Our target is a bacterial cell division protein, with this sequence: MPQLILDTIIEAPLSVVFDLARSIDLHMYSTKKTGEKAIDGVTTGLIEVGQHVRWRARHLGVKQTLTVQITAMEKSHFFEDRMTQGVFHSMDHQHIFKELEHGKVLMRDVFNFKAPLGVLGRLAEWLFLTRYMLRFLEERNQVIKEVAESGKYRLYLPV

The starting binder was a nanobody of 124 residues: EVQLVESGGGVVQPGRSLRLSCAASGFTLRDGSMHWVRQAPGKGLEWIGNIKFDGDTKYNPSLKSLVTISRDDSTNTLYLQMNSLRAEDTAIYYCAKGYSYSNDGEDFYLFSSWGKGTLVTVSS

Modelled complex:
Amino acid sequence: MPQLILDTIIEAPLSVVFDLARSIDLHMYSTKKTGEKAIDGVTTGLIEVGQHVRWRARHLGVKQTLTVQITAMEKSHFFEDRMTQGVFHSMDHQHIFKELEHGKVLMRDVFNFKAPLGVLGRLAEWLFLTRYMLRFLEERNQVIKEVAESGKYRLYLPV
Amino acid sequence: EVQLVESGGGVVQPGRSLRLSCAASGFTLRDGSMHWVRQAPGKGLEWIGNIKFDGDTKYNPSLKSLVTISRDDSTNTLYLQMNSLRAEDTAIYYCAKGYSYSNDGEDFYLFSSWGKGTLVTVSS
Repeated sequence: MPQLILDTIIEAPLSVVFDLARSIDLHMYSTKKTGEKAIDGVTTGLIEVGQHVRWRARHLGVKQTLTVQITAMEKSHFFEDRMTQGVFHSMDHQHIFKELEHGKVLMRDVFNFKAPLGVLGRLAEWLFLTRYMLRFLEERNQVIKEVAESGKYRLYLPV
Repeated sequence: EVQLVESGGGVVQPGRSLRLSCAASGFTLRDGSMHWVRQAPGKGLEWIGNIKFDGDTKYNPSLKSLVTISRDDSTNTLYLQMNSLRAEDTAIYYCAKGYSYSNDGEDFYLFSSWGKGTLVTVSS
């Protein structure tokens, strides 16, 4: 199964970084270019284990929906979401948070996915779509970093 | 916007050393995996090595003794030190922002951004 790993170093408290990563409101903000909206399940606030969210967004000019469920969570350290409906054959996303020295946090995203039906035999199209997803996740993670480090997290977190 | 600008290329005599620079803007170099890749005339891309957020480096085994990758976080600049240059080291040298990708237990890198490259010509 294809696996993509993104590491981001964030200079903010561990609990803040963790909670921002599961904020429905921040996710919608971080994906403004695709117009991503939460249309079912948890549509605001912080998502918890066992809950789901259905996203509607425009990718490559096409409206698409993606439903994920939080299948595991260890507060401030880890959570996993898994696709229950969407364009991938299969997809899960592990979010790993590790406190580093000097007030830094490693946020690791482990994205496991299997190509949509009809792309498996065309390597160039698969590499293009994979790079598209990479840039999408990269932008998301940069927004989490900026919000966490700037103190703007107060707009998204209850405390 | 992410930008990568390589510099330090030029004509150099065989046996000499050269240090290439890659100035980054729009992101912090230490937050990702940064790579050097080269393309000799008429050949495909050759991976040289990378440096990770923690400073860990990995190199192409065929080049390991000849190159060193480093970065300066205060200037957001990536470096490639090349020693004992040979004619076959003539190439366009690129820096790239990369991420780990694996399929069926095989590890690869995918690059989200590339520089335009800097030409190194090793000639007497």

The site had two parts: a strand near the target's N terminus, running from Q3 to I9, and a helical surface stretching from W126 to K145. In the binder's CDR3, S100 and S102 paired with the strand's backbone, K97 and S112 engaged target E138, and Y99 bridged the two parts by touching target L6, L134 and E138. CDR1 and CDR2 sat toward the far end of the strand. Nothing here was measured at the bench, as both the structures and the changes in binding came from computer predictions.

We begin with R30I, in CDR1. The binder's arginine formed a salt bridge with target E11, but it also lay near the positive charges of target K104 and K145. This substitution was predicted to strengthen binding. The isoleucine settled against target I9, and binder G32 gained a backbone hydrogen bond with target D7. Less repulsion and a new hydrophobic contact probably outweighed the lost salt bridge. This mutant became the parent, meaning the best design so far, on which further substitutions were made and against which they were judged.

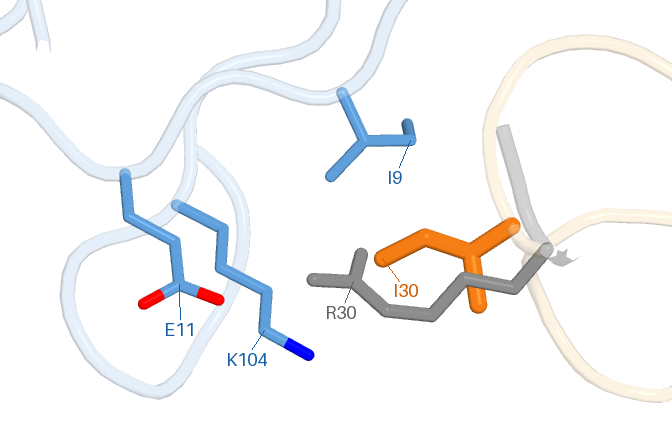
R30I is shown with target I9, E11 and K104, with the old side chain in gray, the new one in orange and the target's residues in blue. Only one of the repeated predictions is pictured each time, with dashes for its possible hydrogen bonds; the text counts only contacts that most of the models share.

In CDR3, S113M replaced a serine that only grazed target R135. Predicted affinity stayed about the same. The methionine found no lasting contact with the target, so its extra length apparently had nothing to work with. The parent kept its serine.

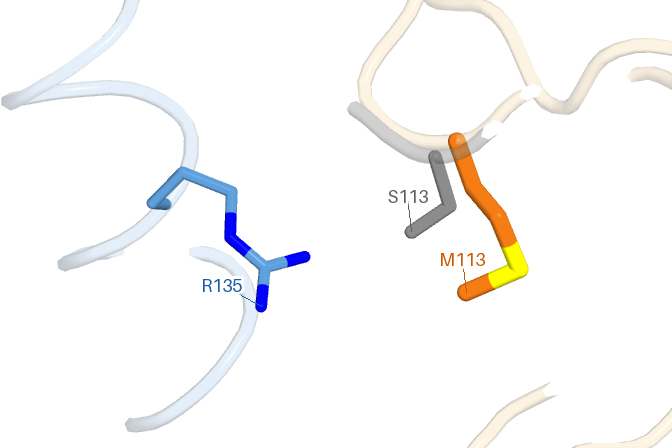
S113M is shown beside target R135.

Back in CDR1 came D31Q. The aspartate lay against target K145, formed a salt bridge with it, and hydrogen bonded to the backbone of target I9. Glutamine was expected to reduce affinity sharply. The mutant could not be placed reliably on the target, so we have no new contacts to inspect. Glutamine is still polar, but it is longer and neutral, which suggests that charge, reach or both mattered here.

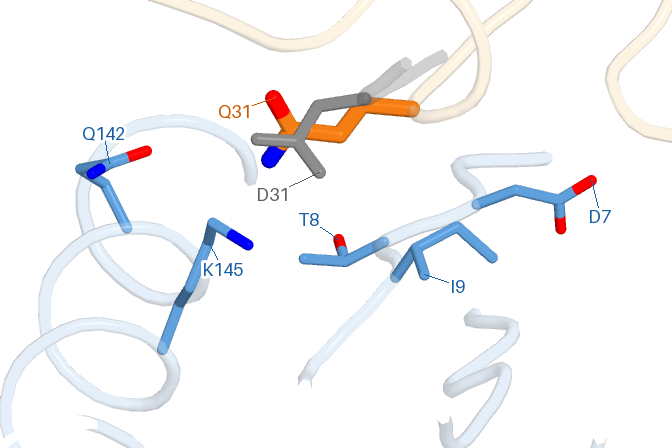
D31Q appears with target D7, T8, I9, Q142 and K145.

Nearby, S33K changed a CDR1 serine that had no consistent contact with the target. The prediction was for much weaker binding, and the arrangement of the complex became uncertain. Lost contacts cannot explain this. Perhaps a long, charged side chain disturbed the binder's own loops.

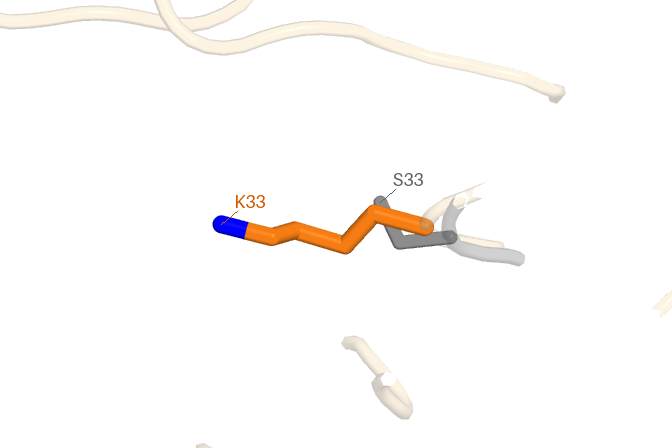
S33K is shown with no target residue close enough to be drawn.

Now consider Y101V, in CDR3, where the tyrosine rested against target P2, L4 and T130. This substitution was predicted to weaken binding. Valine held on to L4 and T130 but lost P2, while binder N103 gained a hydrogen bond to the backbone of target M1. The small, branched side chain probably could not cover the surface that the ring had spanned.

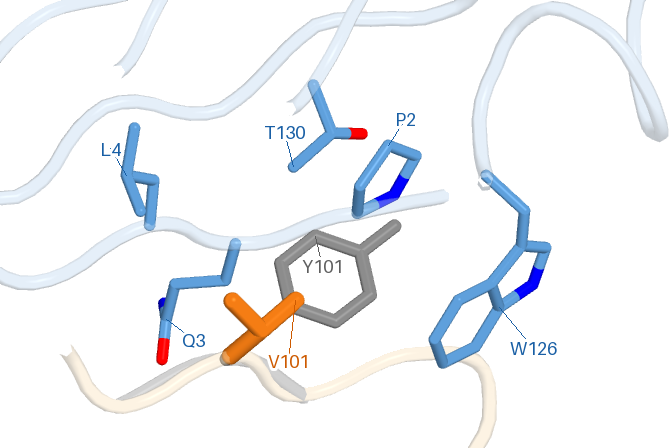
Y101V is shown among target P2, Q3, L4, W126 and T130.

F53W takes us to CDR2, where the phenylalanine sat on a hydrophobic patch formed by target I9, L100 and L106. Tryptophan was expected to enhance affinity. It kept that patch and also lay against target D7, forming a hydrogen bond with it. Elsewhere, binder T28 gained a hydrogen bond to target K145, and binder D31 came into contact with target T8. The indole likely suited a greasy patch with a polar rim, since it offers both a broad face and an NH donor. The parent now carried R30I/F53W.

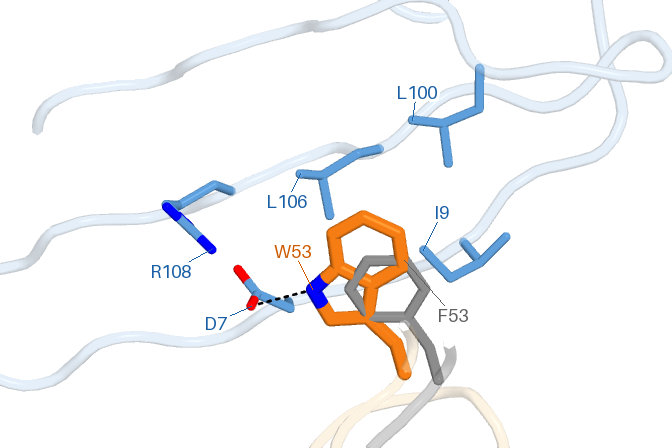
F53W appears with target D7, I9, L100, L106 and R108.

At the same position, W53L exchanged that tryptophan, with its contacts to target D7, I9, L100 and L106, for leucine. Predicted binding fell steeply, and no dependable pose emerged. Both phenylalanine and tryptophan had been accommodated, so the patch seemed to need a large, flat ring, with hydrophobicity alone being insufficient.

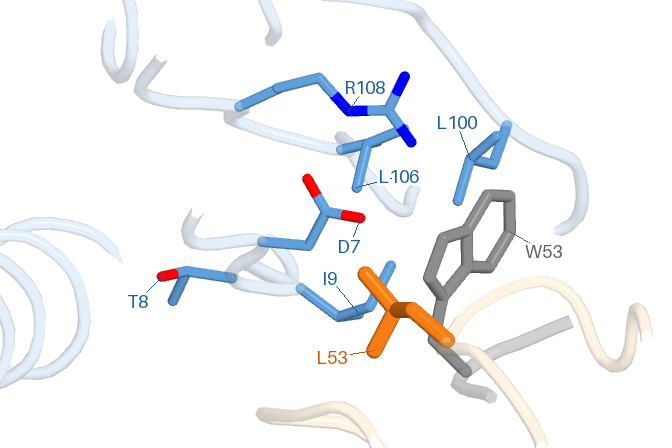
W53L is shown with target D7, T8, I9, L100, L106 and R108.

Y101I returned to the CDR3 tyrosine, which in this parent touched target P2, L4 and T130 and also hydrogen bonded to target W126. The mutant was expected to have reduced affinity. Isoleucine contacted L4, W126 and T130, but the P2 contact and the hydrogen bond were gone. Binder L110 gained a contact with target T130, and binder T28 lost its bond to target K145. Aliphatic packing apparently replaced only part of what tyrosine supplied.

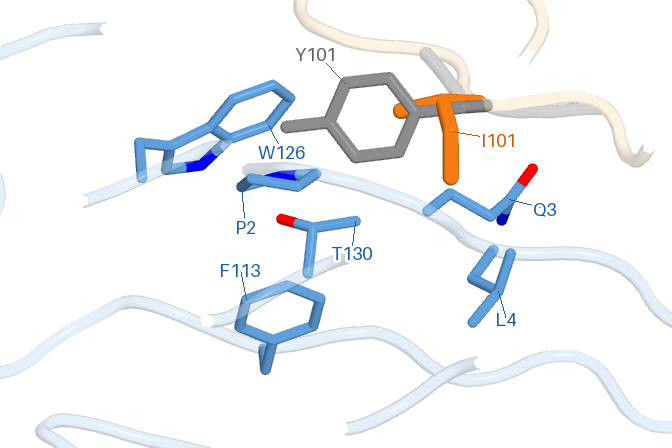
Y101I is shown among target P2, L4, F113, W126 and T130.

Next was D31L. The CDR1 aspartate now touched target T8, alongside its hydrogen bond to the I9 backbone and its salt bridge with K145. Leucine was predicted to weaken binding greatly, leaving no trustworthy placement of the binder. It branches much as aspartate does but can make neither polar interaction, so a similar shape seemed not to be enough.

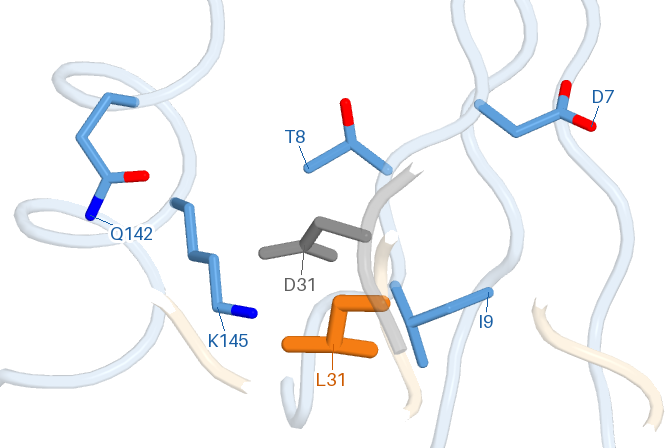
D31L is laid onto the parent's pose, near target D7, T8, I9, Q142 and K145.

S102N altered a CDR3 residue whose backbone hydrogen bonded to the backbone of target Q3. Here the expectation was reduced affinity. Asparagine preserved that bond, although binder T28, over in CDR1, lost its hydrogen bond to target K145. The local contacts do not explain the result, though a small side chain may simply sit more comfortably in this stretch of loop.

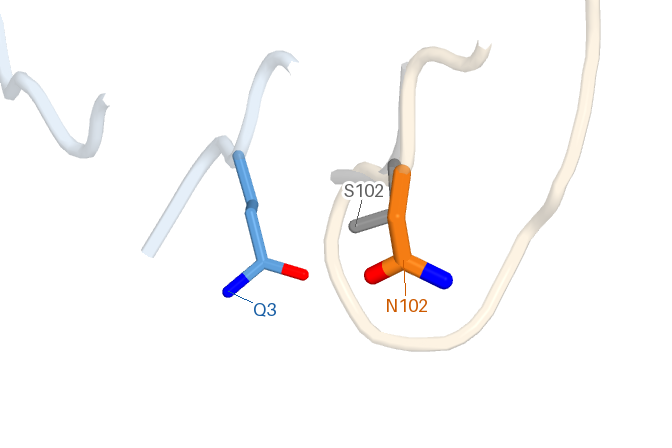
S102N is shown beside target Q3.

Further along CDR3, F111E replaced a phenylalanine whose link to the target was a backbone hydrogen bond to R131. This substitution was predicted to weaken binding severely, and the binder's position could no longer be assigned with confidence. Glutamate has the same backbone atoms, so that bond offers no direct explanation. The ring may have supported the loop's shape in a way that a charged side chain could not.

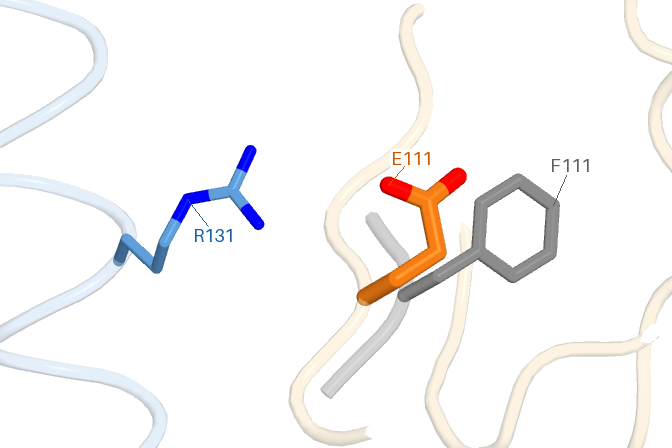
F111E is shown beside target R131.

With S102P we come back to the serine that paired with the backbone of target Q3. A large drop in affinity was predicted, with no reliable bound structure. Proline lacks an amide hydrogen and restricts the backbone's angles, either of which could spoil strand pairing. That would fit the milder predicted loss with asparagine, which left the pairing intact.

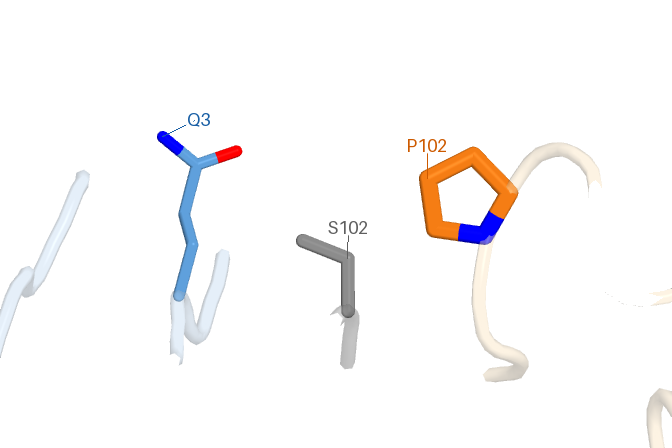
S102P is laid onto the parent's pose, next to target Q3.

Y101L put leucine in place of the tyrosine that lay against target P2, L4 and T130 and bonded to W126. Binding was predicted to weaken. Like isoleucine, leucine touched L4, W126 and T130 while giving up P2 and the hydrogen bond. Binder L110 picked up contacts with target T130 and L134, but these apparently could not make up for the ring's reach.

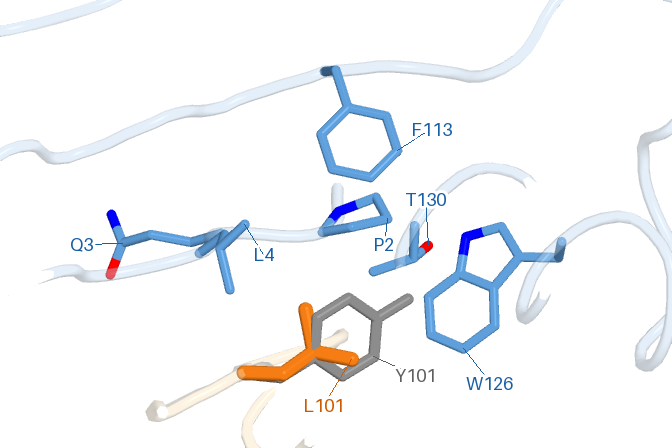
Y101L appears with target P2, L4, F113, W126 and T130.

In CDR1, D31Y swapped in tyrosine for the aspartate that engaged target T8, the I9 backbone and K145. It was expected to reduce affinity drastically, and the modelled complex was too uncertain to read. Polar, aliphatic and aromatic replacements had now fared alike. All were neutral and bulkier than aspartate, which points to a need for a compact negative charge.

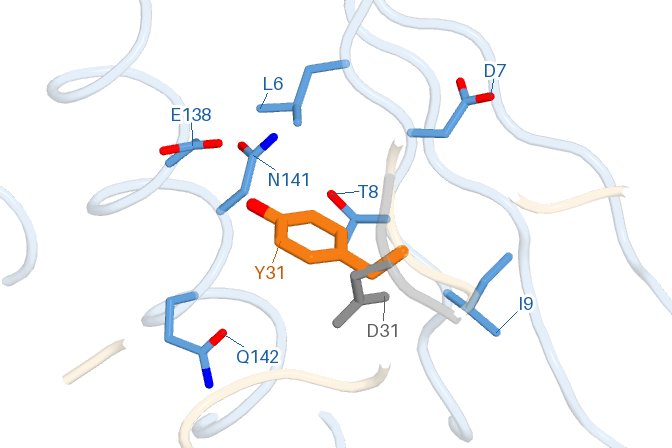
D31Y is shown with target L6, D7, T8, I9, E138, N141 and Q142.

Y101V was then made on the R30I/F53W parent, where the tyrosine had its bond to target W126 as well as its contacts with P2, L4 and T130. As before, valine was predicted to weaken binding. This time it touched only L4. Binder N103 and F108 gained contacts with target W126, and binder L110 with target T130, while binder T28 lost its bond to target K145. The neighbors seemed to fill in around the smaller residue without replacing the ring.

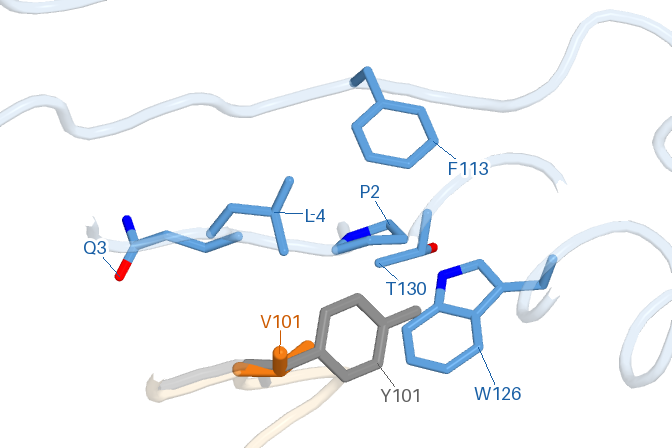
Y101V is shown with target P2, L4, F113, W126 and T130.

Y101N offered a small polar side chain to that same surface of target P2, L4, W126 and T130, in place of the tyrosine. Expected affinity fell far below the parent's, and no convincing pose was found. Valine, isoleucine and leucine had cost less, so hydrophobic contact was probably the basic requirement, with tyrosine providing the fullest coverage.

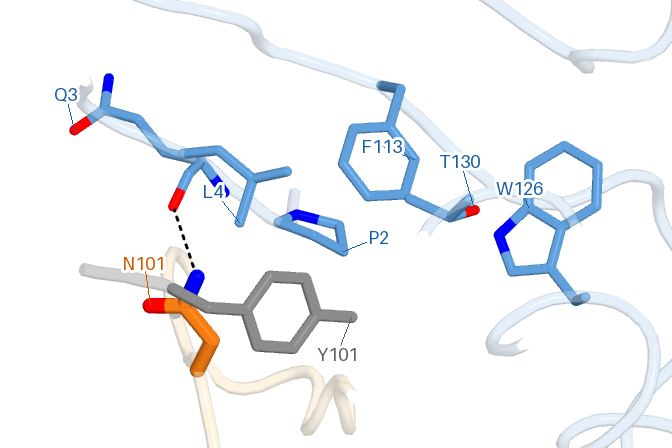
Y101N is shown among target P2, L4, F113, W126 and T130.

G32Y placed a large side chain on the CDR1 glycine whose backbone hydrogen bonded to that of target D7. The substitution was predicted to strengthen binding. The tyrosine formed a hydrogen bond to target Q142, the bond to D7 was lost, and contacts shifted along the loop. Binder D31 moved its packing from target T8 to I9 and came near the like charge of target E149. Binder I30 lost contact with target I9, and binder T28 with target K145. The new link to the helical surface may have outweighed these losses, though so many shifts leave the cause uncertain. This mutant became the parent.

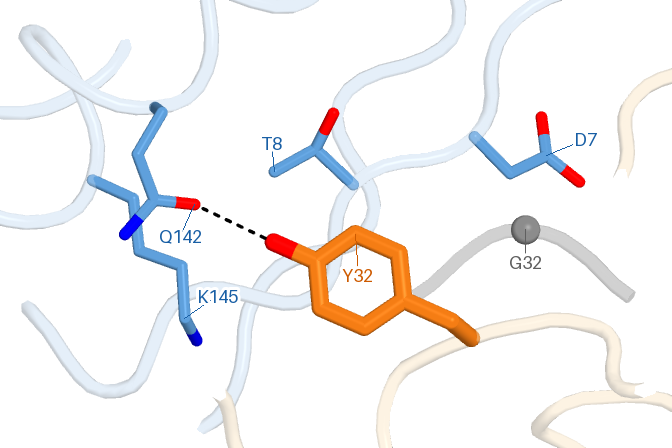
G32Y appears with target D7, T8, Q142 and K145.

At the base of CDR3, K97Y replaced a lysine that formed a salt bridge with target E138. Tyrosine was expected to reduce affinity. It still hydrogen bonded to E138, and binder D31 was no longer close to target E149. A neutral hydrogen bond was probably a poor exchange for a charge pair, and the parent kept its lysine.

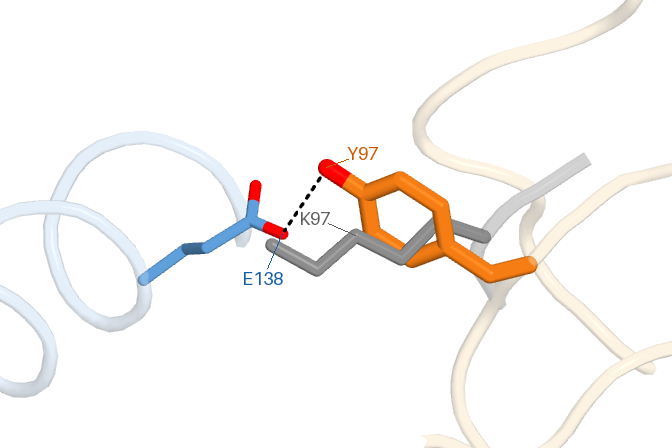
K97Y is shown beside target E138.

The best design overall therefore carried R30I/G32Y/F53W. It was predicted to bind far more strongly than the starting nanobody, and its interface was modelled with confidence.

Here is its sequence: EVQLVESGGGVVQPGRSLRLSCAASGFTLIDYSMHWVRQAPGKGLEWIGNIKWDGDTKYNPSLKSLVTISRDDSTNTLYLQMNSLRAEDTAIYYCAKGYSYSNDGEDFYLFSSWGKGTLVTVSS

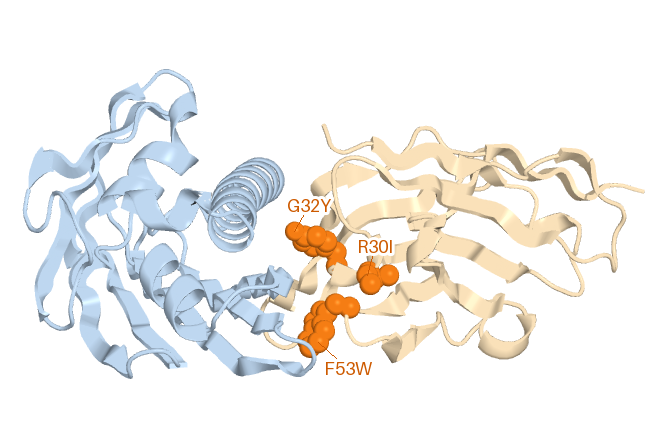
The whole final complex is shown with the target in pale blue, the binder in pale orange, and the side chains of R30I/G32Y/F53W as orange spheres.

So what does this target want from a binder? The predictions favored a CDR3 that paired with the target's N-terminal strand, through the backbones of binder S100 and S102, and that laid tyrosines across both strand and helical surface. Binder Y101 covered target P2, L4 and T130 better than any replacement tried. Binder Y99 covered target L6, L134 and E138, although it was never varied. A positive charge at binder position 97 suited target E138, which also took hydrogen bonds from binder Y99 and S112.

In the other loops, the predictions favored a short acid at binder position 31, which in the final design paired with target K104 and K145, and isoleucine over arginine at position 30. They favored tyrosine at position 32, within reach of target Q142, and a large aromatic at position 53, preferably tryptophan, to cover target I9, L100 and L106 while bonding to D7.

The things to avoid in the binder, on the same predictions, were bulkier neutral residues at 31, loss of the ring at 53 or 101, loss of the charge at 97, and asparagine or especially proline at 102. Lysine at 33 and glutamate at 111 were also strongly disfavored, a reminder that a side chain is not necessarily free to change just because it makes no steady contact with the target.